# Side-chain replacements in an antibody Fv against a TfoX domain

The target is a TfoX N-terminal domain-containing protein from Rhodobacterales.

Target sequence: MRTQADIRAILERLAEAEPDLTVKGKKTPYLAVNGNMFAFIDPEAALCLRFAEADRAALAAQFGVGPVMQYGAVMRGYVALPSAVISDDARLTELFARCVDRARALKPKPTER

Starting Fv, numbered sequentially along each chain: VH: QVQLQESGPGLVAPSQSLSITCTVSGFDLDDYHVNWVRQPPGKGLEWLGMIPFWGEESYNSALKSRLSISKDNSKSQVFLKMNSLHTDDTARYYCARSERVKFDYWGQGTTLTVSS VL: DIVLTQSPASLSASVGETVTITCRASGNIGNQLAWYQQKQGKSPQLLVYSASKLADGVPSRFSGSGSGTQYSLKINSLQPEDFGSYYCQHGNKDSSTFGGGTKLEIK

Structure prediction before any mutation:
């Protein structure tokens, strides 16, 4: 139903509501803060958000979804949001805010040597 | 045209630090991972680490305490730092682009000699 | 950590022969395996990825196969330019490793 471009537009709108967030990447659109990625769009147009592990486990169970996989490994902390959640603006906004808050609390990663 | 090119000091004394720069062109560091691989003279390839497009680097567990990888996407540069050099670190050092498992483009490599 | 055991370590063959190089993984790697050719004094070049997919520009006499823990690179009808070293490689977002290499020499 929704394409990667449709999900990218949604992610851009969510990012505009936050200071200093800009969607990066063309092949795999993503958001990072201080070098720590917390959101990306997979090849099947699923929006994947990163949470603390307890929250990840609870949300995955609630949505009935399995682990998020990329590059042959489990993407720790990520949940793929189902279509029903993407369509629910209040729910989506709340989940996005939670993952942003977690990401901003992480230790910055350097961008130079 | 996709290109990667390493530049480094060539010769370094033991116990000093190595810094090598990989300058890339023809692709965006927001879309691809960059790996560091070394090859001692007459020996095989050894993976050192990777910085993915999102920036959370990973390292060869045996060398992790001495390695640091970083990048500057705006300059199209990836950096390798290795501390506490030994003569065993003498090798050709490569950077290579990857998407998933495949390392599809490699630099020509730069030789590091660690000698007193 | 996955360990790749490549065999043989060296191999002599004549132009026109068919050779097979093997790569055994210490655990199931789900076709996340690539093969590289390295000629003396040159950078490695990708031959095969995802166990069996040929990289662009690689001659069809090269083929990769295998699954689970057992993988092979086959070179049909060897040409003079095929002599050199061959490496298998496995990796994911967290780590990567190379096999020990196979030196292919002209008989």

All structures and binding changes described here were predicted computationally, not observed.

## Round 1

Heavy-chain D31V and E57L, placed in the starting design (the parent), shifted predicted binding very unfavorably. D31 in CDR-H1 had hydrogen-bonded to the backbone of target K26 and K27, and E57 in CDR-H2 had formed a salt bridge with target K109. Hydrophobic side chains can do neither, though the variant could not be placed reliably enough to show what happened.

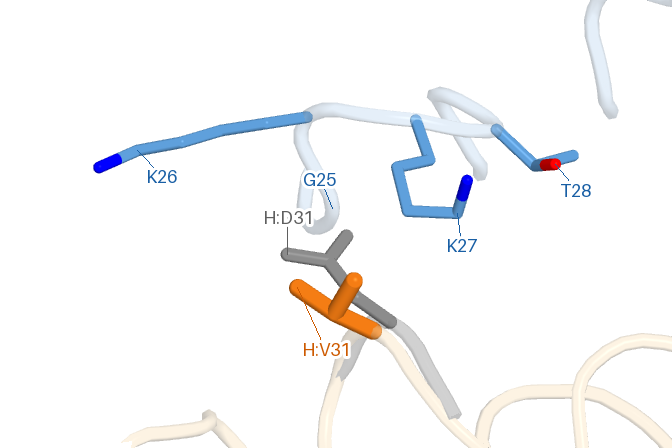
Heavy-chain D31V laid onto the parent's pose near target K26 and K27, with the old side chain gray, the new one orange and target residues blue. Throughout, dashed lines are the polar contacts of just the one model drawn; the text goes by what most predictions agree on, which may be fewer bonds.

## Round 2

If tested, heavy-chain D30E with light-chain K93Y should come out far behind the parent. D30 had hydrogen-bonded to target Y30. K93 in CDR-L3 had lain against target Y71, A73 and M75, its backbone bonded to that of Y71. A longer acid or a bulky ring may have fitted poorly, but no dependable pose emerged.

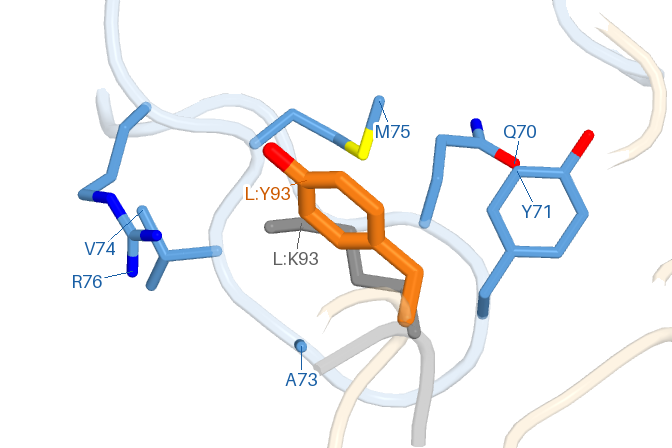
Light-chain K93Y near target Y71, A73 and M75.

## Round 3

Following heavy-chain F53D and light-chain K93R, the modelled complex was much less stable, and its geometry was uncertain. F53 in CDR-H2 had rested against target T28 and Y30, where a small, charged aspartate would be a poor substitute. Arginine kept the charge of K93 but had a broader tip.

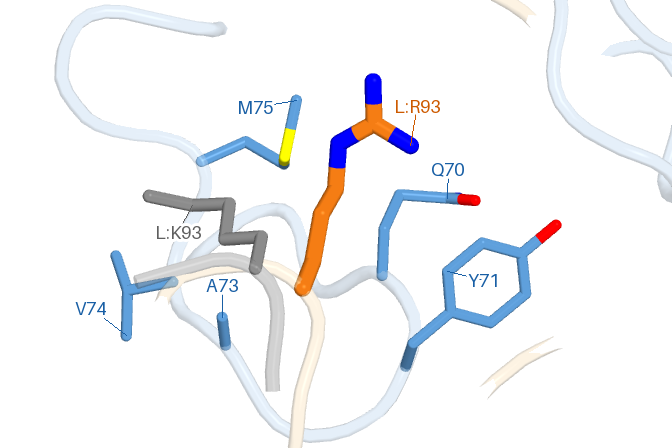
Light-chain K93R near target Y71, A73 and M75.

## Round 4

Heavy-chain D30I with Y32L seemed very unfavorable to predicted binding. Isoleucine could not supply the hydrogen bond to target Y30, and leucine lacked the flat ring that had met target K27. Without a trustworthy pose, both explanations remained tentative.

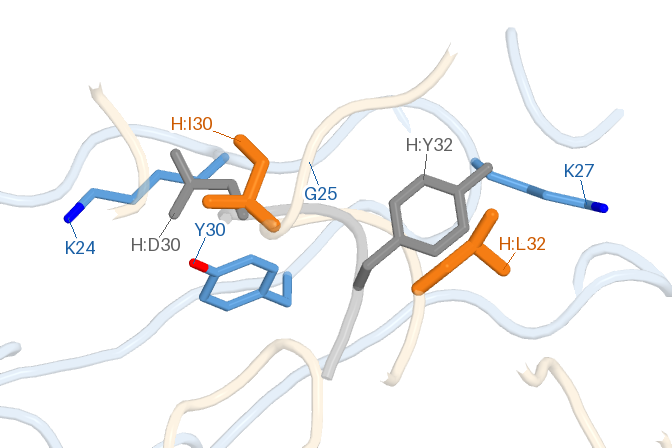
Heavy-chain D30I and Y32L near target K24, K27 and Y30.

## Round 5

Heavy-chain E99P and R100I, both in CDR-H3, left predicted binding about as it was. Proline gave up the salt bridge to target K27, while isoleucine touched target Y71 as arginine had. Heavy-chain H33 also lost Y71, and E57 lost its bridge to target K109. Either these contacts mattered little or something offset them. The parent was kept.

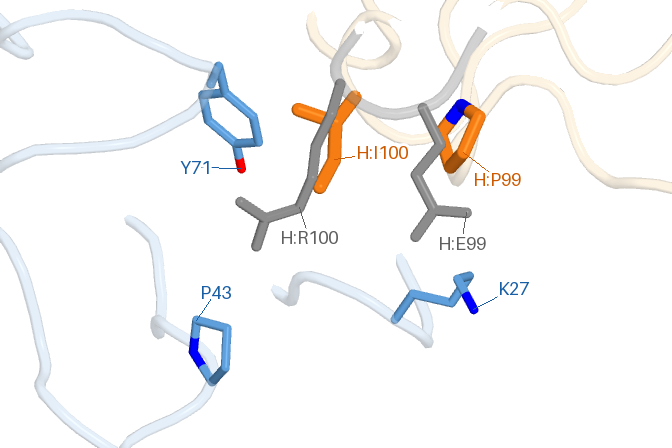
Heavy-chain R100I and E99P near target K27, P43 and Y71.

## Round 6

Heavy-chain R100N alone shifted predicted binding favorably and was carried forward as the new parent. Arginine had leaned against target Y71, whereas asparagine only grazed it, so added contact did not explain the gain. Removing a long, positive side chain may have helped beside this lysine-rich surface.

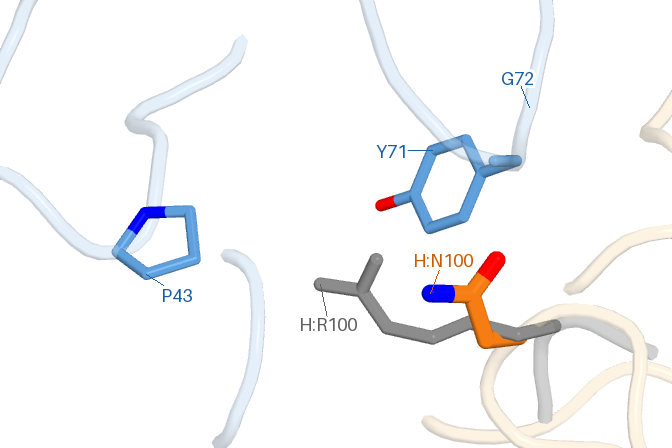
Heavy-chain R100N near target Y71 and G72.

## Round 7

Heavy-chain F53L with G55R was predicted to fall far behind the parent. Leucine kept the backbone hydrogen bond and contact with target Y30, but lost the ring's contacts with target T28 and Y71. Arginine reached target G35, bringing positive charge to a position near target K109. Either could have hurt, and new contacts from heavy-chain Y32 to target K27 and N100 to Y71 did not compensate.

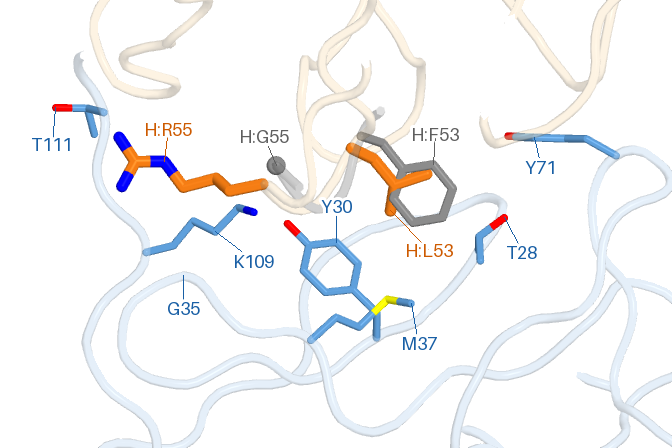
Heavy-chain F53L and G55R near target T28, Y30, G35, Y71 and K109.

## Round 8

After heavy-chain D30F and G55N, the complex was computed to be less stable. Phenylalanine traded the hydrogen bond to target Y30 for contact with target K24, while N55 gained a backbone hydrogen bond with target K109. Heavy-chain F53, W54 and E56 lost contacts with target Y71, Y30 and M37, respectively, suggesting that CDR-H2 sat less snugly.

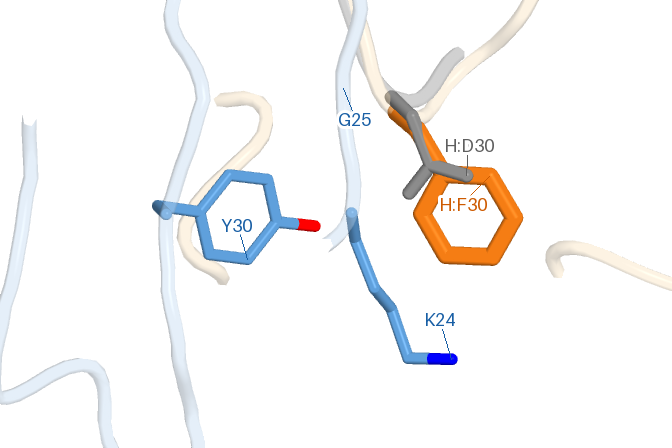
Heavy-chain D30F near target K24, G25 and Y30.

## Round 9

Heavy-chain H33F with F103L appeared favorable to predicted binding, and both entered the parent. Phenylalanine met target Y71 as histidine had, but its larger, less polar ring probably suited the tyrosine better. Position 103 in CDR-H3 had no lasting target contact before or after, though an indirect contribution was possible. The gain came despite losing the bridge from heavy-chain E57 to target K109.

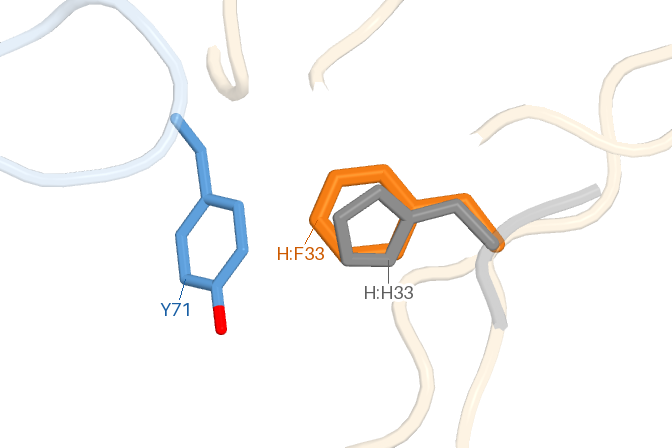
Heavy-chain H33F near target Y71.

## Round 10

Heavy-chain N100K with light-chain D94Y weakened predicted binding. Lysine made fuller contact with target Y71, and tyrosine with target A73, although heavy-chain framework residue F79 lost target R113. Restoring a long, positive side chain at 100 may have undone the benefit of round 6, but the tyrosine could also have been responsible.

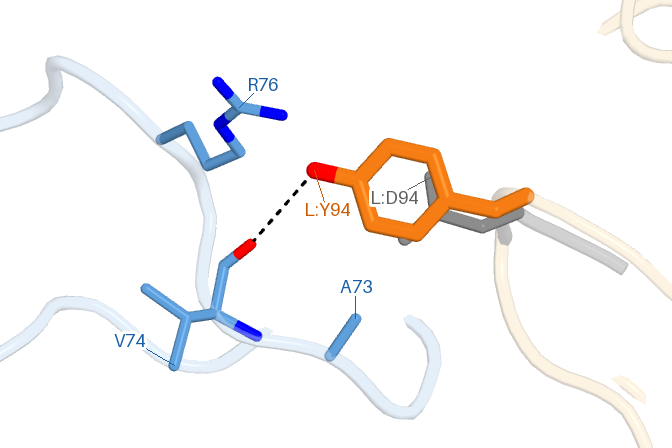
Light-chain D94Y near target A73, V74 and R76.

## Round 11

Heavy-chain D30N and F33Q moved predicted binding sharply in the unfavorable direction. Asparagine preserved the hydrogen bond to target Y30 but removed a negative charge near the target's lysines. Polar glutamine did not hold target Y71, plausibly leaving that ring less covered. Heavy-chain E56 also lost target K109, and light-chain Q32 no longer rested against target G72.

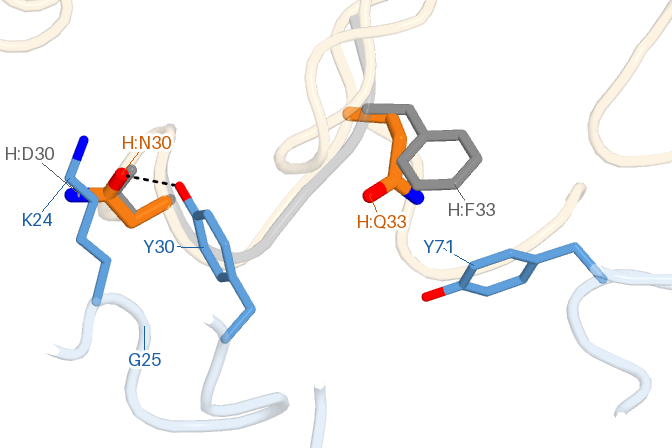
Heavy-chain D30N and F33Q near target K24, Y30 and Y71.

## Round 12

In a test, heavy-chain F33H with light-chain Q32N would be expected to trail the parent. Histidine only brushed target Y71, consistent with a preference for phenylalanine. Q32 in CDR-L1 had hydrogen-bonded to the backbone of target G72, which asparagine, one methylene shorter, apparently could not reach. The returning bridge from heavy-chain E57 to target K109 was not enough.

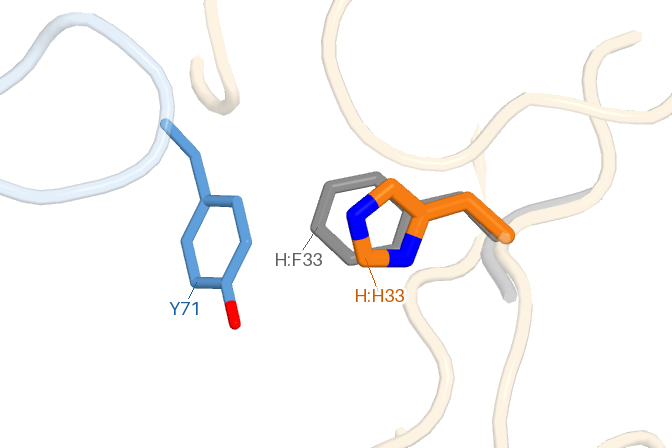
Heavy-chain F33H near target Y71.

## Round 13

With heavy-chain E56L and light-chain K93S, the modelled complex was far less stable. Leucine still touched target K109 but could not form the salt bridge to target R50. Serine lost the backbone bond with target Y71 and the contact with M75, and scarcely met Y71 or A73. Lysine's long, slender hydrocarbon stem may have suited that patch.

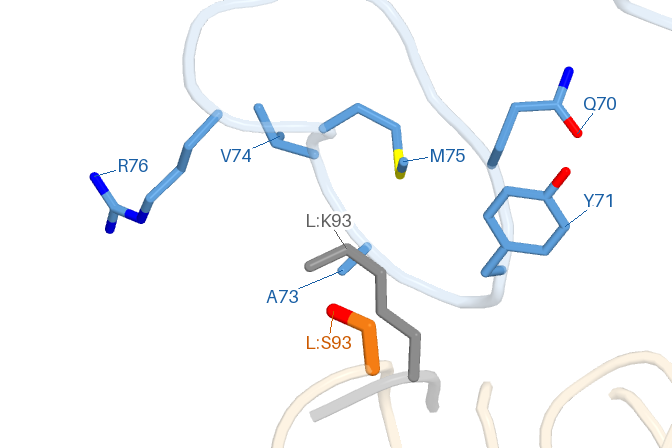
Light-chain K93S near target Y71, A73 and M75.

## Round 14

Heavy-chain F33M with light-chain D94N looked unfavorable to predicted binding. Methionine still touched target Y71, and asparagine skimmed target A73 as aspartate had, so the contacts did not explain the decline. A flexible side chain may have supported Y71 less well than a rigid ring.

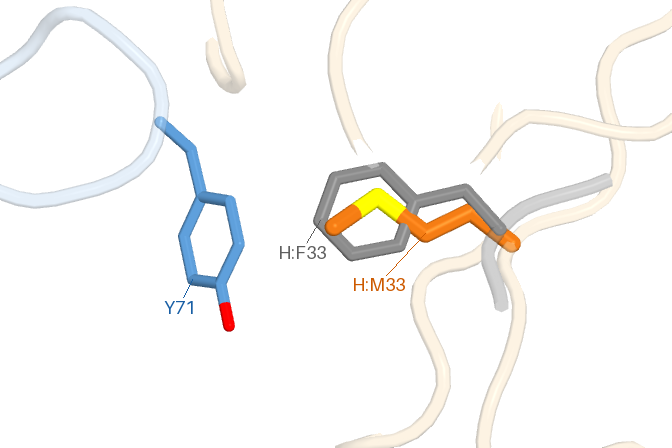
Heavy-chain F33M near target Y71.

## Round 15

The computed effect of heavy-chain F53M with light-chain N92T was to weaken binding. Methionine retained target Y30 and Y71 but, like leucine earlier, missed T28. Threonine in CDR-L3 kept target G72 and lost A73. These losses may have outweighed a new salt bridge from heavy-chain E56 to target K109.

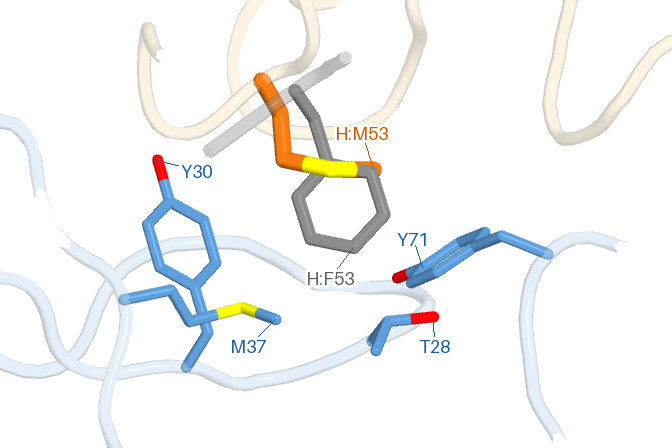
Heavy-chain F53M near target T28, Y30 and Y71.

## Round 16

Heavy-chain P52L with light-chain D94H shifted predicted binding favorably, and the pair joined the parent. The contacts did not reveal why. Neither residue at 52 engaged the target steadily, and histidine, like aspartate, only grazed target A73. Heavy-chain E56 even lost target R50 and K109, and F79 lost target R113. Replacing proline may have let CDR-H2 settle differently.

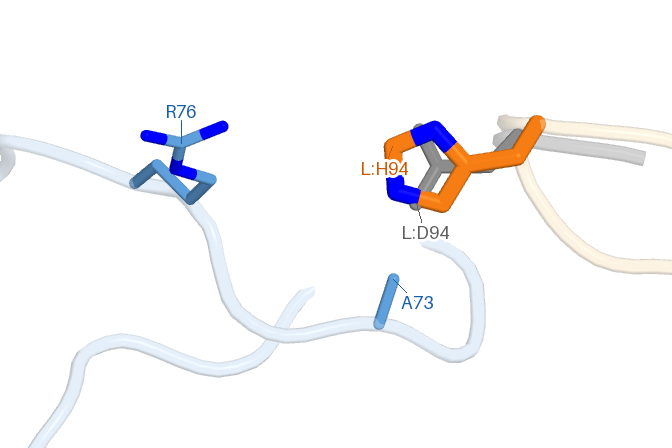
Light-chain D94H near target A73 and R76.

## Round 17

Heavy-chain D30H with D31E was predicted to come out behind the parent. Histidine kept the hydrogen bond to target Y30 and touched K24. Glutamate still bonded to the backbone of target K26 and K27, but lay against G25 and K26 instead of K26 and K27. Heavy-chain Y32 lost K27 and light-chain Q32 stopped resting against target G72, suggesting that the larger side chains disturbed the fit.

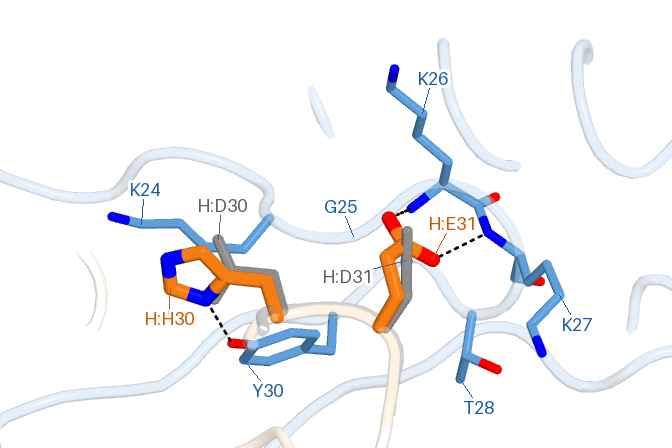
Heavy-chain D31E and D30H near target K24, G25, K26, K27 and Y30.

## The resulting design

The best design came from round 16 and carried heavy-chain H33F, P52L, R100N and F103L with light-chain D94H. It was predicted to bind far better than the start, with a confidently modelled interface.

Final Fv: VH: QVQLQESGPGLVAPSQSLSITCTVSGFDLDDYFVNWVRQPPGKGLEWLGMILFWGEESYNSALKSRLSISKDNSKSQVFLKMNSLHTDDTARYYCARSENVKLDYWGQGTTLTVSS VL: DIVLTQSPASLSASVGETVTITCRASGNIGNQLAWYQQKQGKSPQLLVYSASKLADGVPSRFSGSGSGTQYSLKINSLQPEDFGSYYCQHGNKHSSTFGGGTKLEIK

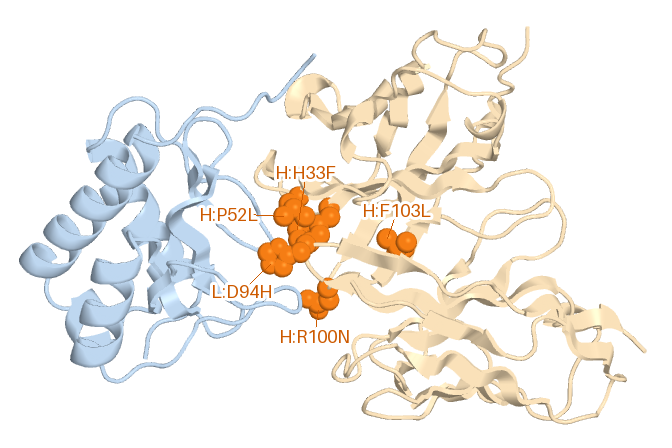
The whole final complex, with the target pale blue, the binder pale orange and side chains that differ from the start as orange spheres.

## What the predictions favor

Around target Y30 and Y71, the predictions favor aromatic side chains. Heavy-chain F33 met Y71, F53 spanned T28, Y30 and Y71, and W54, never replaced, covered Y30, M37 and Y71. Designs that gave up phenylalanine at 33 or 53 all fell behind, always alongside another replacement.

Along target K24 to Y30, they favor short acids at heavy-chain 30 and 31, hydrogen-bonding to Y30 and the K26 and K27 backbone. Heavy-chain Y32 and E99 also held K27, although the E99 salt bridge could be lost in one paired replacement without evident cost.

At target Y71 to M75, they favor the long light-chain K93, with Q32 reaching the G72 backbone and N92 alongside. Designs with tyrosine, arginine or serine at 93 fared much worse, again in paired replacements.

At heavy-chain 100, they favor a small, neutral asparagine over arginine, the only benefit isolated to one replacement. Long, positive side chains there, and replacements for heavy-chain G55, appear best avoided. The salt bridges from heavy-chain E56 and E57 seemed dispensable, since predicted binding improved in rounds that lost them.